Biochemist: The target is an HPt domain-containing protein from Gemmatimonadota.

Target sequence: MDLSQYAELFLAESREHLSACNQLLLEWERQPAGLTPVSGLFRAVHTVKGMAATMGYARVTDLAHRMESLLDVLRRGAHPATDQLLQLLFRARDALERAVELSVVGRERELEVAEIVADLEHAALRVAAGKVGTPAEAPSEAGGRSSRRRRRAAWCR

Starting minibinder: DEEEEEEAEELAEKVEELVEKALEAVKEGVSEEVIEEIMDEVFEVFDEVEELEEEVEEEEGSEALEEGIDFLKDILEMIVMVLKRLQERARRR

Structural biologist: Every structure and outcome here is computed, so statements about binding reflect predicted interface quality, untested by experiment.

Biochemist: What happens with Leu23→Thr, Ile79→Tyr and Val82→Ala in the binder?

Structural biologist: Leu23, on helix 1, rests against target Gln5, Glu8 and Leu9. On helix 3, Ile79 grazes target Leu9, while Val82 meets Leu9 and Glu13. This candidate is expected to reduce affinity sharply. The binder shifts, Tyr79 reaches target Tyr6 and Leu9, and Ala82 keeps its partners. Thr23 loses Leu9, possibly costing nonpolar packing.

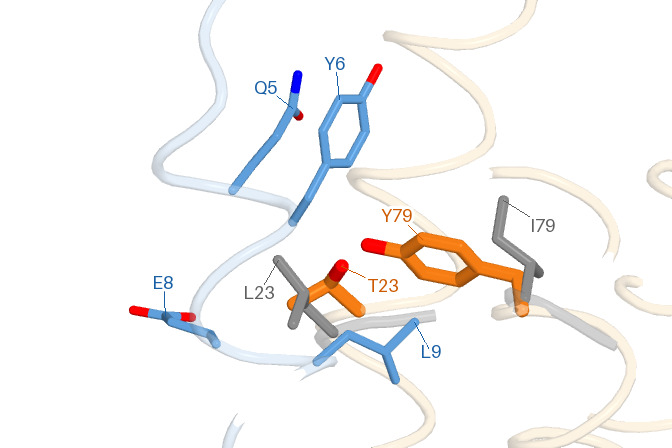
Leu23→Thr and Ile79→Tyr beside target Gln5, Tyr6, Glu8 and Leu9, with old side chains gray, new ones orange and target residues blue. These views use one predicted model apiece and draw its polar contacts as dashes; the text goes by what most predictions agree on, which may be fewer bonds.

Biochemist: And Leu23→Gln, Arg85→Val and Arg89→Lys?

Structural biologist: Besides Leu23's patch, these affect two salt bridges: Arg85 to target Glu13 and Arg89 to target Glu16. Arg85 also hydrogen-bonds to target His17. Expect greatly reduced affinity. No reliable binding arrangement emerges, though valine clearly cannot supply arginine's charge.

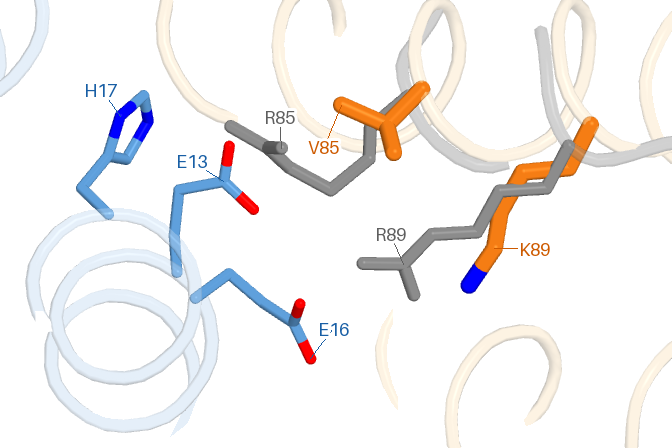
Arg85→Val and Arg89→Lys near target Glu13, Glu16 and His17.

Biochemist: What about Glu20→Lys, Leu23→Met and Ile75→Gln?

Structural biologist: Glu20 hydrogen-bonds to target Gln5, which Leu23 also touches, and Ile75 lies against target Tyr6. A steep reduction in affinity is expected. The binder's placement is uncertain, but polar glutamine may be a poor partner for that ring.

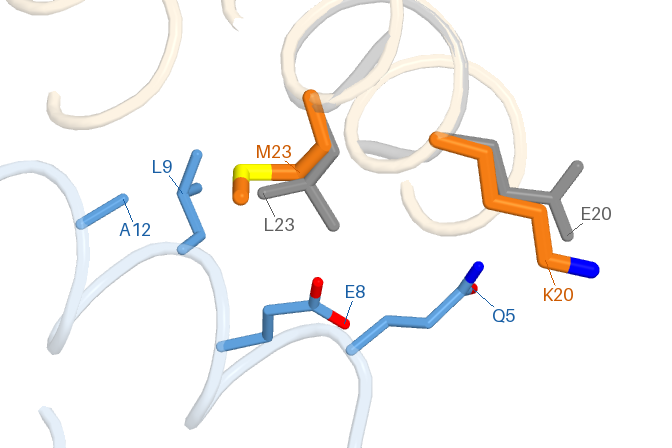
Glu20→Lys and Leu23→Met near target Gln5, Glu8 and Leu9.

Biochemist: Suppose we take Ile79→Tyr, Val82→Tyr and Arg85→Tyr.

Structural biologist: The original residues line target Leu9, Glu13, Glu16 and His17. These substitutions are expected to reduce affinity severely, with no dependable docking. The rings may crowd the interface, and Arg85's charge is gone.

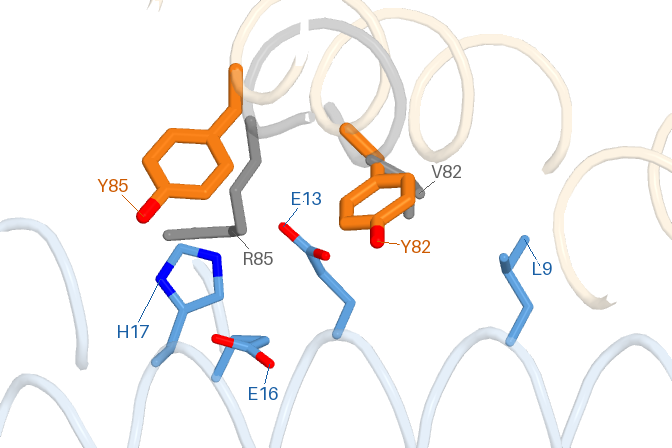
Val82→Tyr and Arg85→Tyr near target Leu9, Glu13, Glu16 and His17.

Biochemist: How do Leu23→Ile, Glu63→Tyr and Glu66→Asp fare?

Structural biologist: Only Leu23 has steady target contacts. The candidate is expected to reduce affinity. Ile23 keeps target Gln5 and Glu8 but misses Leu9, suggesting that shape matters as well as hydrophobicity, although the other substitutions could contribute.

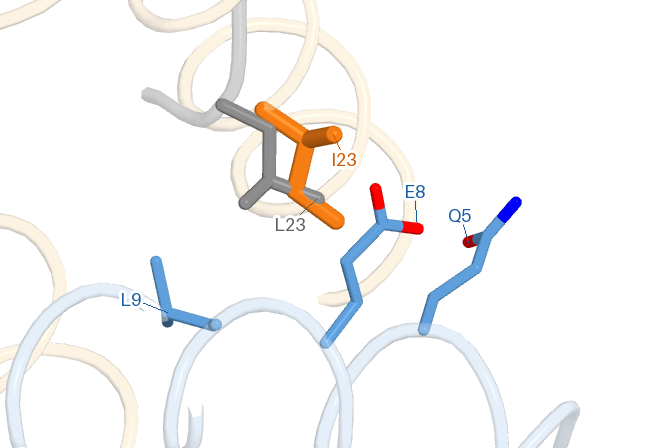
Leu23→Ile beside target Gln5, Glu8 and Leu9.

Biochemist: And Met78→Tyr alone?

Structural biologist: Met78 nestles among target Leu9, Phe10, Met51, Thr54 and Met55. Tyrosine is expected to reduce affinity greatly. It touches target Leu9, Glu13 and Met51, while the binder moves and its Met81 leaves target Thr47. The rigid, polar-tipped ring probably fits this largely nonpolar site badly.

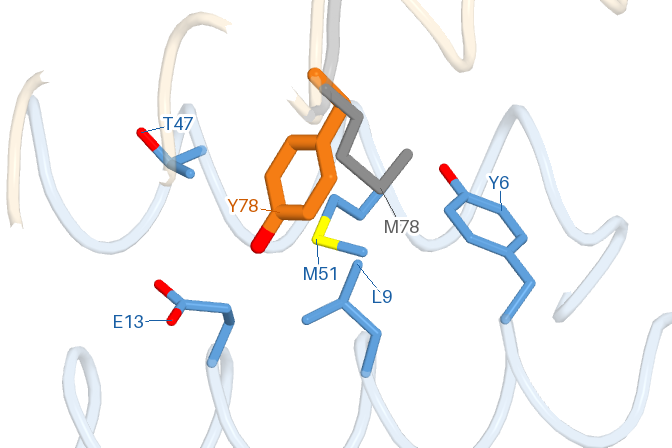
Met78→Tyr among target Tyr6, Leu9, Glu13, Thr47 and Met51.

Biochemist: What of the binder's Glu16→Asp, Glu20→Ala and Gly68→Leu?

Structural biologist: Binder Glu16 brushes target Gln5 and Tyr6, Glu20 bonds to Gln5, and Gly68 has no steady partner. Together they are expected to enhance affinity, so this becomes the parent sequence. Asp16 hydrogen-bonds to target Tyr6 and meets Met1, which Leu68 grazes. The shorter acid may be better placed, offsetting the bond Ala20 gives up.

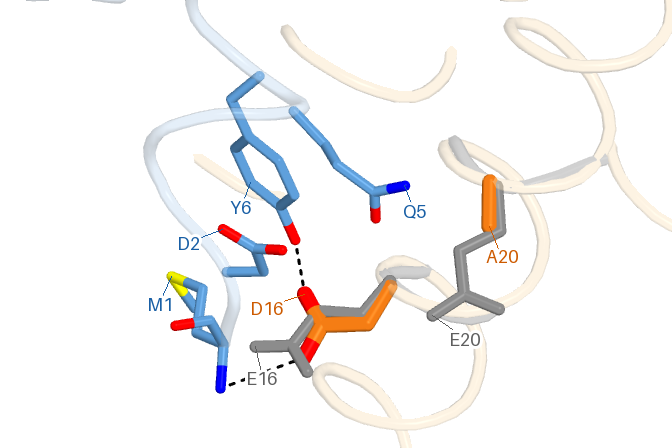
Glu16→Asp and Glu20→Ala near target Met1, Gln5 and Tyr6.

Biochemist: From there, what do Val19→Ile, Phe71→His and Val82→Tyr do?

Structural biologist: Val19 touches target Gln5 and Tyr6, Phe71 covers Met1, Tyr6 and Thr54, and Val82 meets Leu9 and Glu13. Affinity is expected to fall drastically. With no trustworthy complex, I can only suspect histidine's polarity or tyrosine's bulk.

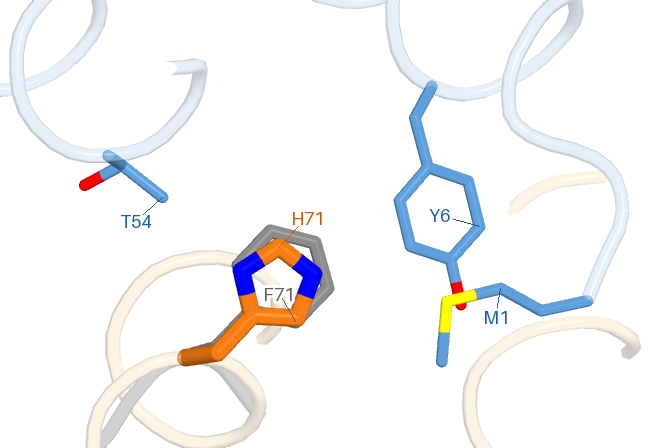
Phe71→His near target Met1, Tyr6 and Thr54.

Biochemist: How about Ala64→Gly, Met78→Ile and Met81→Ile?

Structural biologist: Ala64 lacks steady contacts. Met78 now touches target Leu9, Phe10 and Met51, and Met81 touches Glu13, Thr47 and Met51. Enhanced affinity is expected, and all three enter the parent sequence. Ile78 meets target Met51 and Thr54, Ile81 keeps its partners, and binder Ala22 gains target Leu9. Compact side chains may seat the helices better, even though Phe71 loses target Thr54 and Asp74 stops hydrogen-bonding to it.

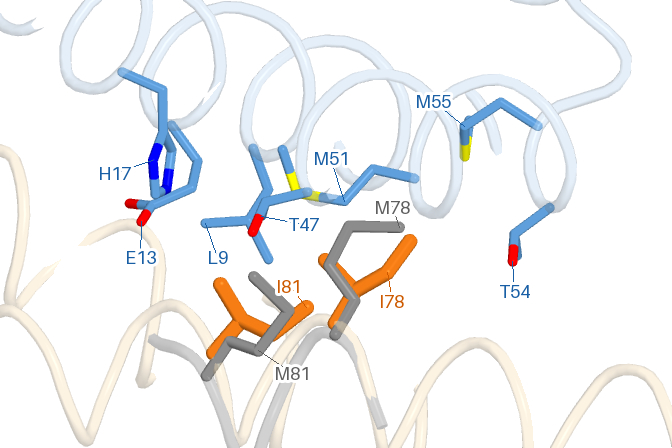
Met78→Ile and Met81→Ile near target Leu9, Glu13, Thr47, Met51 and Thr54.

Biochemist: And Ile81→Lys?

Structural biologist: Ile81 spans target Glu13, Thr47 and Met51. Lysine is expected to reduce affinity. It retains only Thr47 and forms no salt bridge with Glu13, so nonpolar packing seems more useful here than charge.

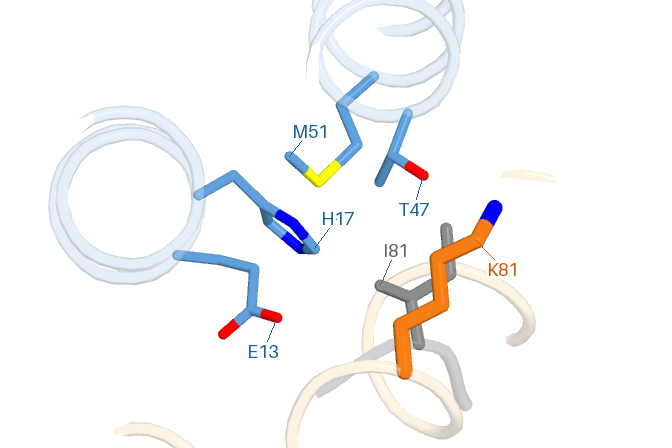
Ile81→Lys beside target Glu13, Thr47 and Met51.

Biochemist: What follows from Asp16→Phe, Ile75→Asn and Glu77→Gln?

Structural biologist: Asp16 hydrogen-bonds to target Tyr6 and the Met1 backbone, Ile75 leans on Tyr6, and Glu77 has no steady partner. The expected reduction in affinity is large, and no convincing arrangement appears. Disturbing both polar and nonpolar contacts with Tyr6 is a plausible cause.

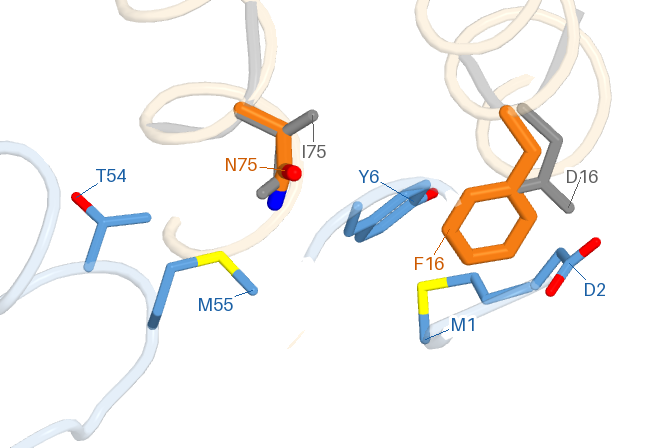
Asp16→Phe and Ile75→Asn near target Met1 and Tyr6.

Biochemist: Consider Val19→Leu, Phe43→Leu and Glu77→Lys.

Structural biologist: Of these, only Val19 steadily touches the target, at Gln5 and Tyr6. Expected affinity is about unchanged, so the parent sequence stays. Leu19 adds target Leu9 and helix 3 trades some contacts, but Asp16 loses its bond to target Tyr6. Gains and losses may cancel.

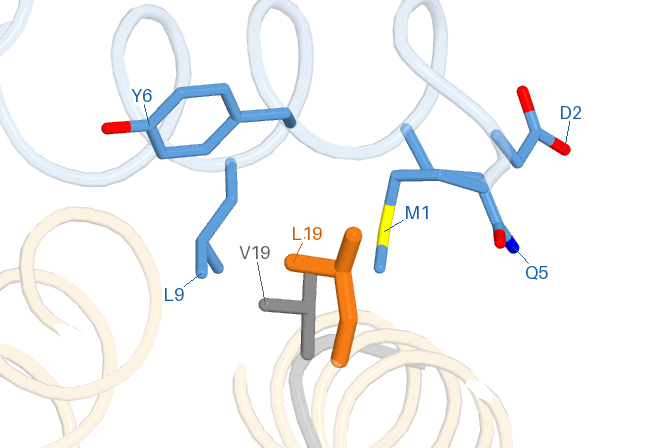
Val19→Leu beside target Gln5, Tyr6 and Leu9.

Biochemist: What does Asp74→Gly do?

Structural biologist: Asp74 sits against target Thr54. Glycine is expected to enhance affinity and joins the parent sequence. It scarcely touches Thr54, while Ile78 gains target Leu9 and Asp16 loses packing against target Tyr6. Removing an acid that no longer hydrogen-bonds there may let helix 3 settle better.

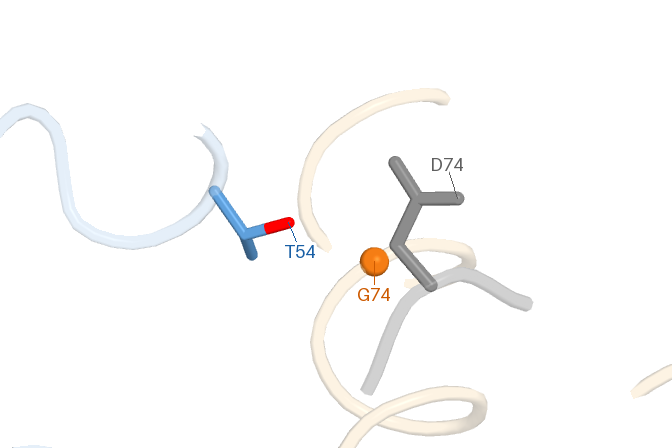
Asp74→Gly beside target Thr54.

Biochemist: And Ala20→Ser, Lys27→Ile and Gly74→Leu?

Structural biologist: Ala20 skims target Gln5, Lys27 forms a salt bridge with Glu8, and Gly74 skims Thr54. This combination is expected to reduce affinity substantially. The bridge disappears, and Leu74 meets target Thr54 while Ile75 loses it. Ile81 also leaves target Glu13 and Thr47. Both lost charge and added bulk could be responsible.

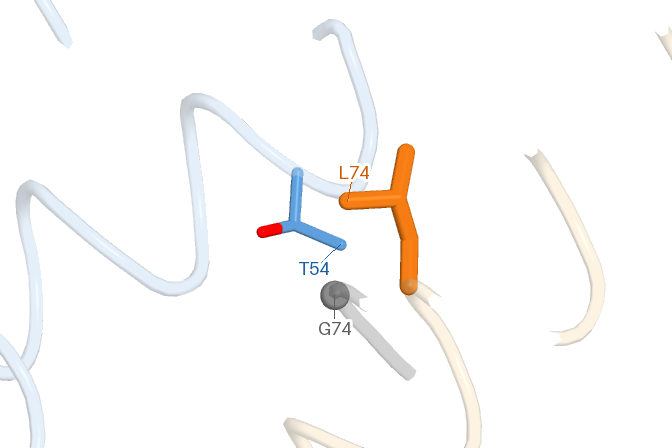
Gly74→Leu beside target Thr54.

Biochemist: What about Leu23→Gly, Val42→Leu and Glu77→Thr?

Structural biologist: Leu23 still covers target Gln5, Glu8 and Leu9, while the others lack steady contacts. Reduced affinity is expected. Gly23 barely reaches Leu9, and Lys27's bridge to target Glu8 breaks, suggesting that leucine supports its neighbor too.

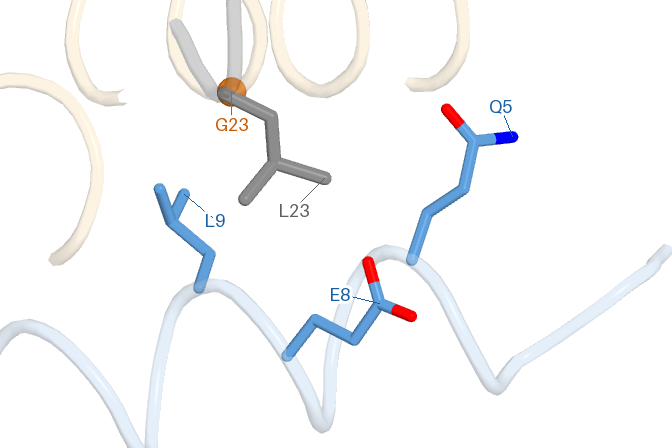
Leu23→Gly beside target Gln5, Glu8 and Leu9.

Biochemist: And Glu59→Ile, Asp70→Gln and Lys84→Asn?

Structural biologist: Neither Glu59, in a loop, nor the two helix 3 residues steadily touches the target. Affinity is expected to stay much the same, probably because their replacements do not engage it either. The parent sequence stands.

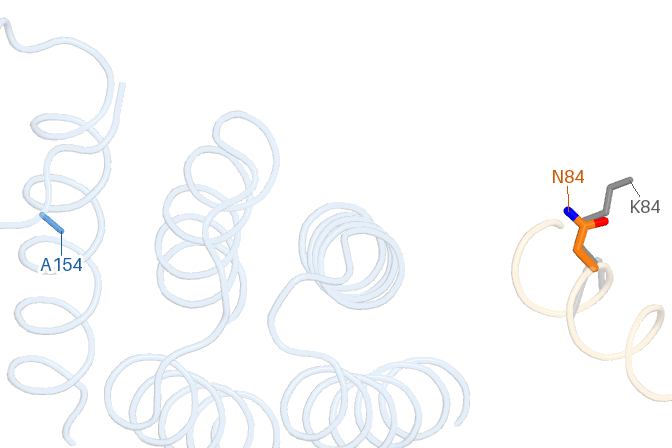
Lys84→Asn with target Ala154.

Biochemist: Which design is best overall?

Structural biologist: The one carrying Glu16→Asp, Glu20→Ala, Ala64→Gly, Gly68→Leu, Asp74→Gly, Met78→Ile and Met81→Ile. Its interface is confidently modelled, and it is expected to enhance affinity greatly over the start.

Final sequence: DEEEEEEAEELAEKVDELVAKALEAVKEGVSEEVIEEIMDEVFEVFDEVEELEEEVEEEEGSEGLEELIDFLKGILEIIVIVLKRLQERARRR

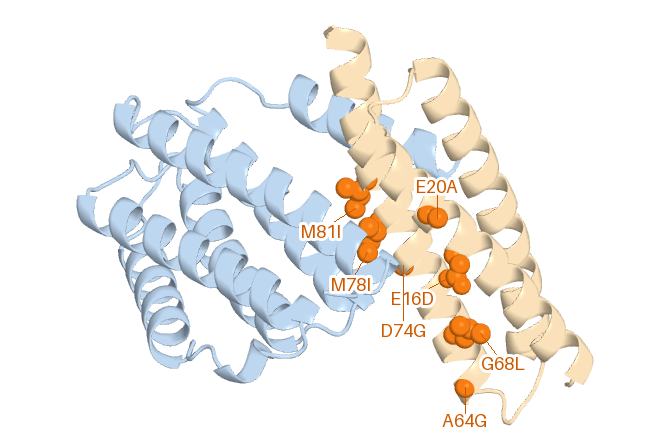
The final complex, with the target pale blue, the binder pale orange and side chains that differ from the start as orange spheres.

Biochemist: So what does this target want from a binder?

Structural biologist: The predictions favor aliphatic side chains against target Leu9 and Met51, supplied by binder Ala22, Leu23, Ile78, Ile81 and Val82. Target Tyr6 takes packing from Val19, Phe71 and Ile75, plus a hydrogen bond from Asp16. Positive charges flank this core, with Lys27 pairing with target Glu8, Arg85 with Glu13 and Glu16, and Arg89 with Glu16. Glycine suits position 74, opposite target Thr54.

Single substitutions argue against tyrosine at 78 and lysine at 81. Less certainly, because those changes come in groups, the predictions disfavor replacing Leu23, putting polar residues at 71 or 75, adding bulk at 74 or 82, and removing the flanking positive charges.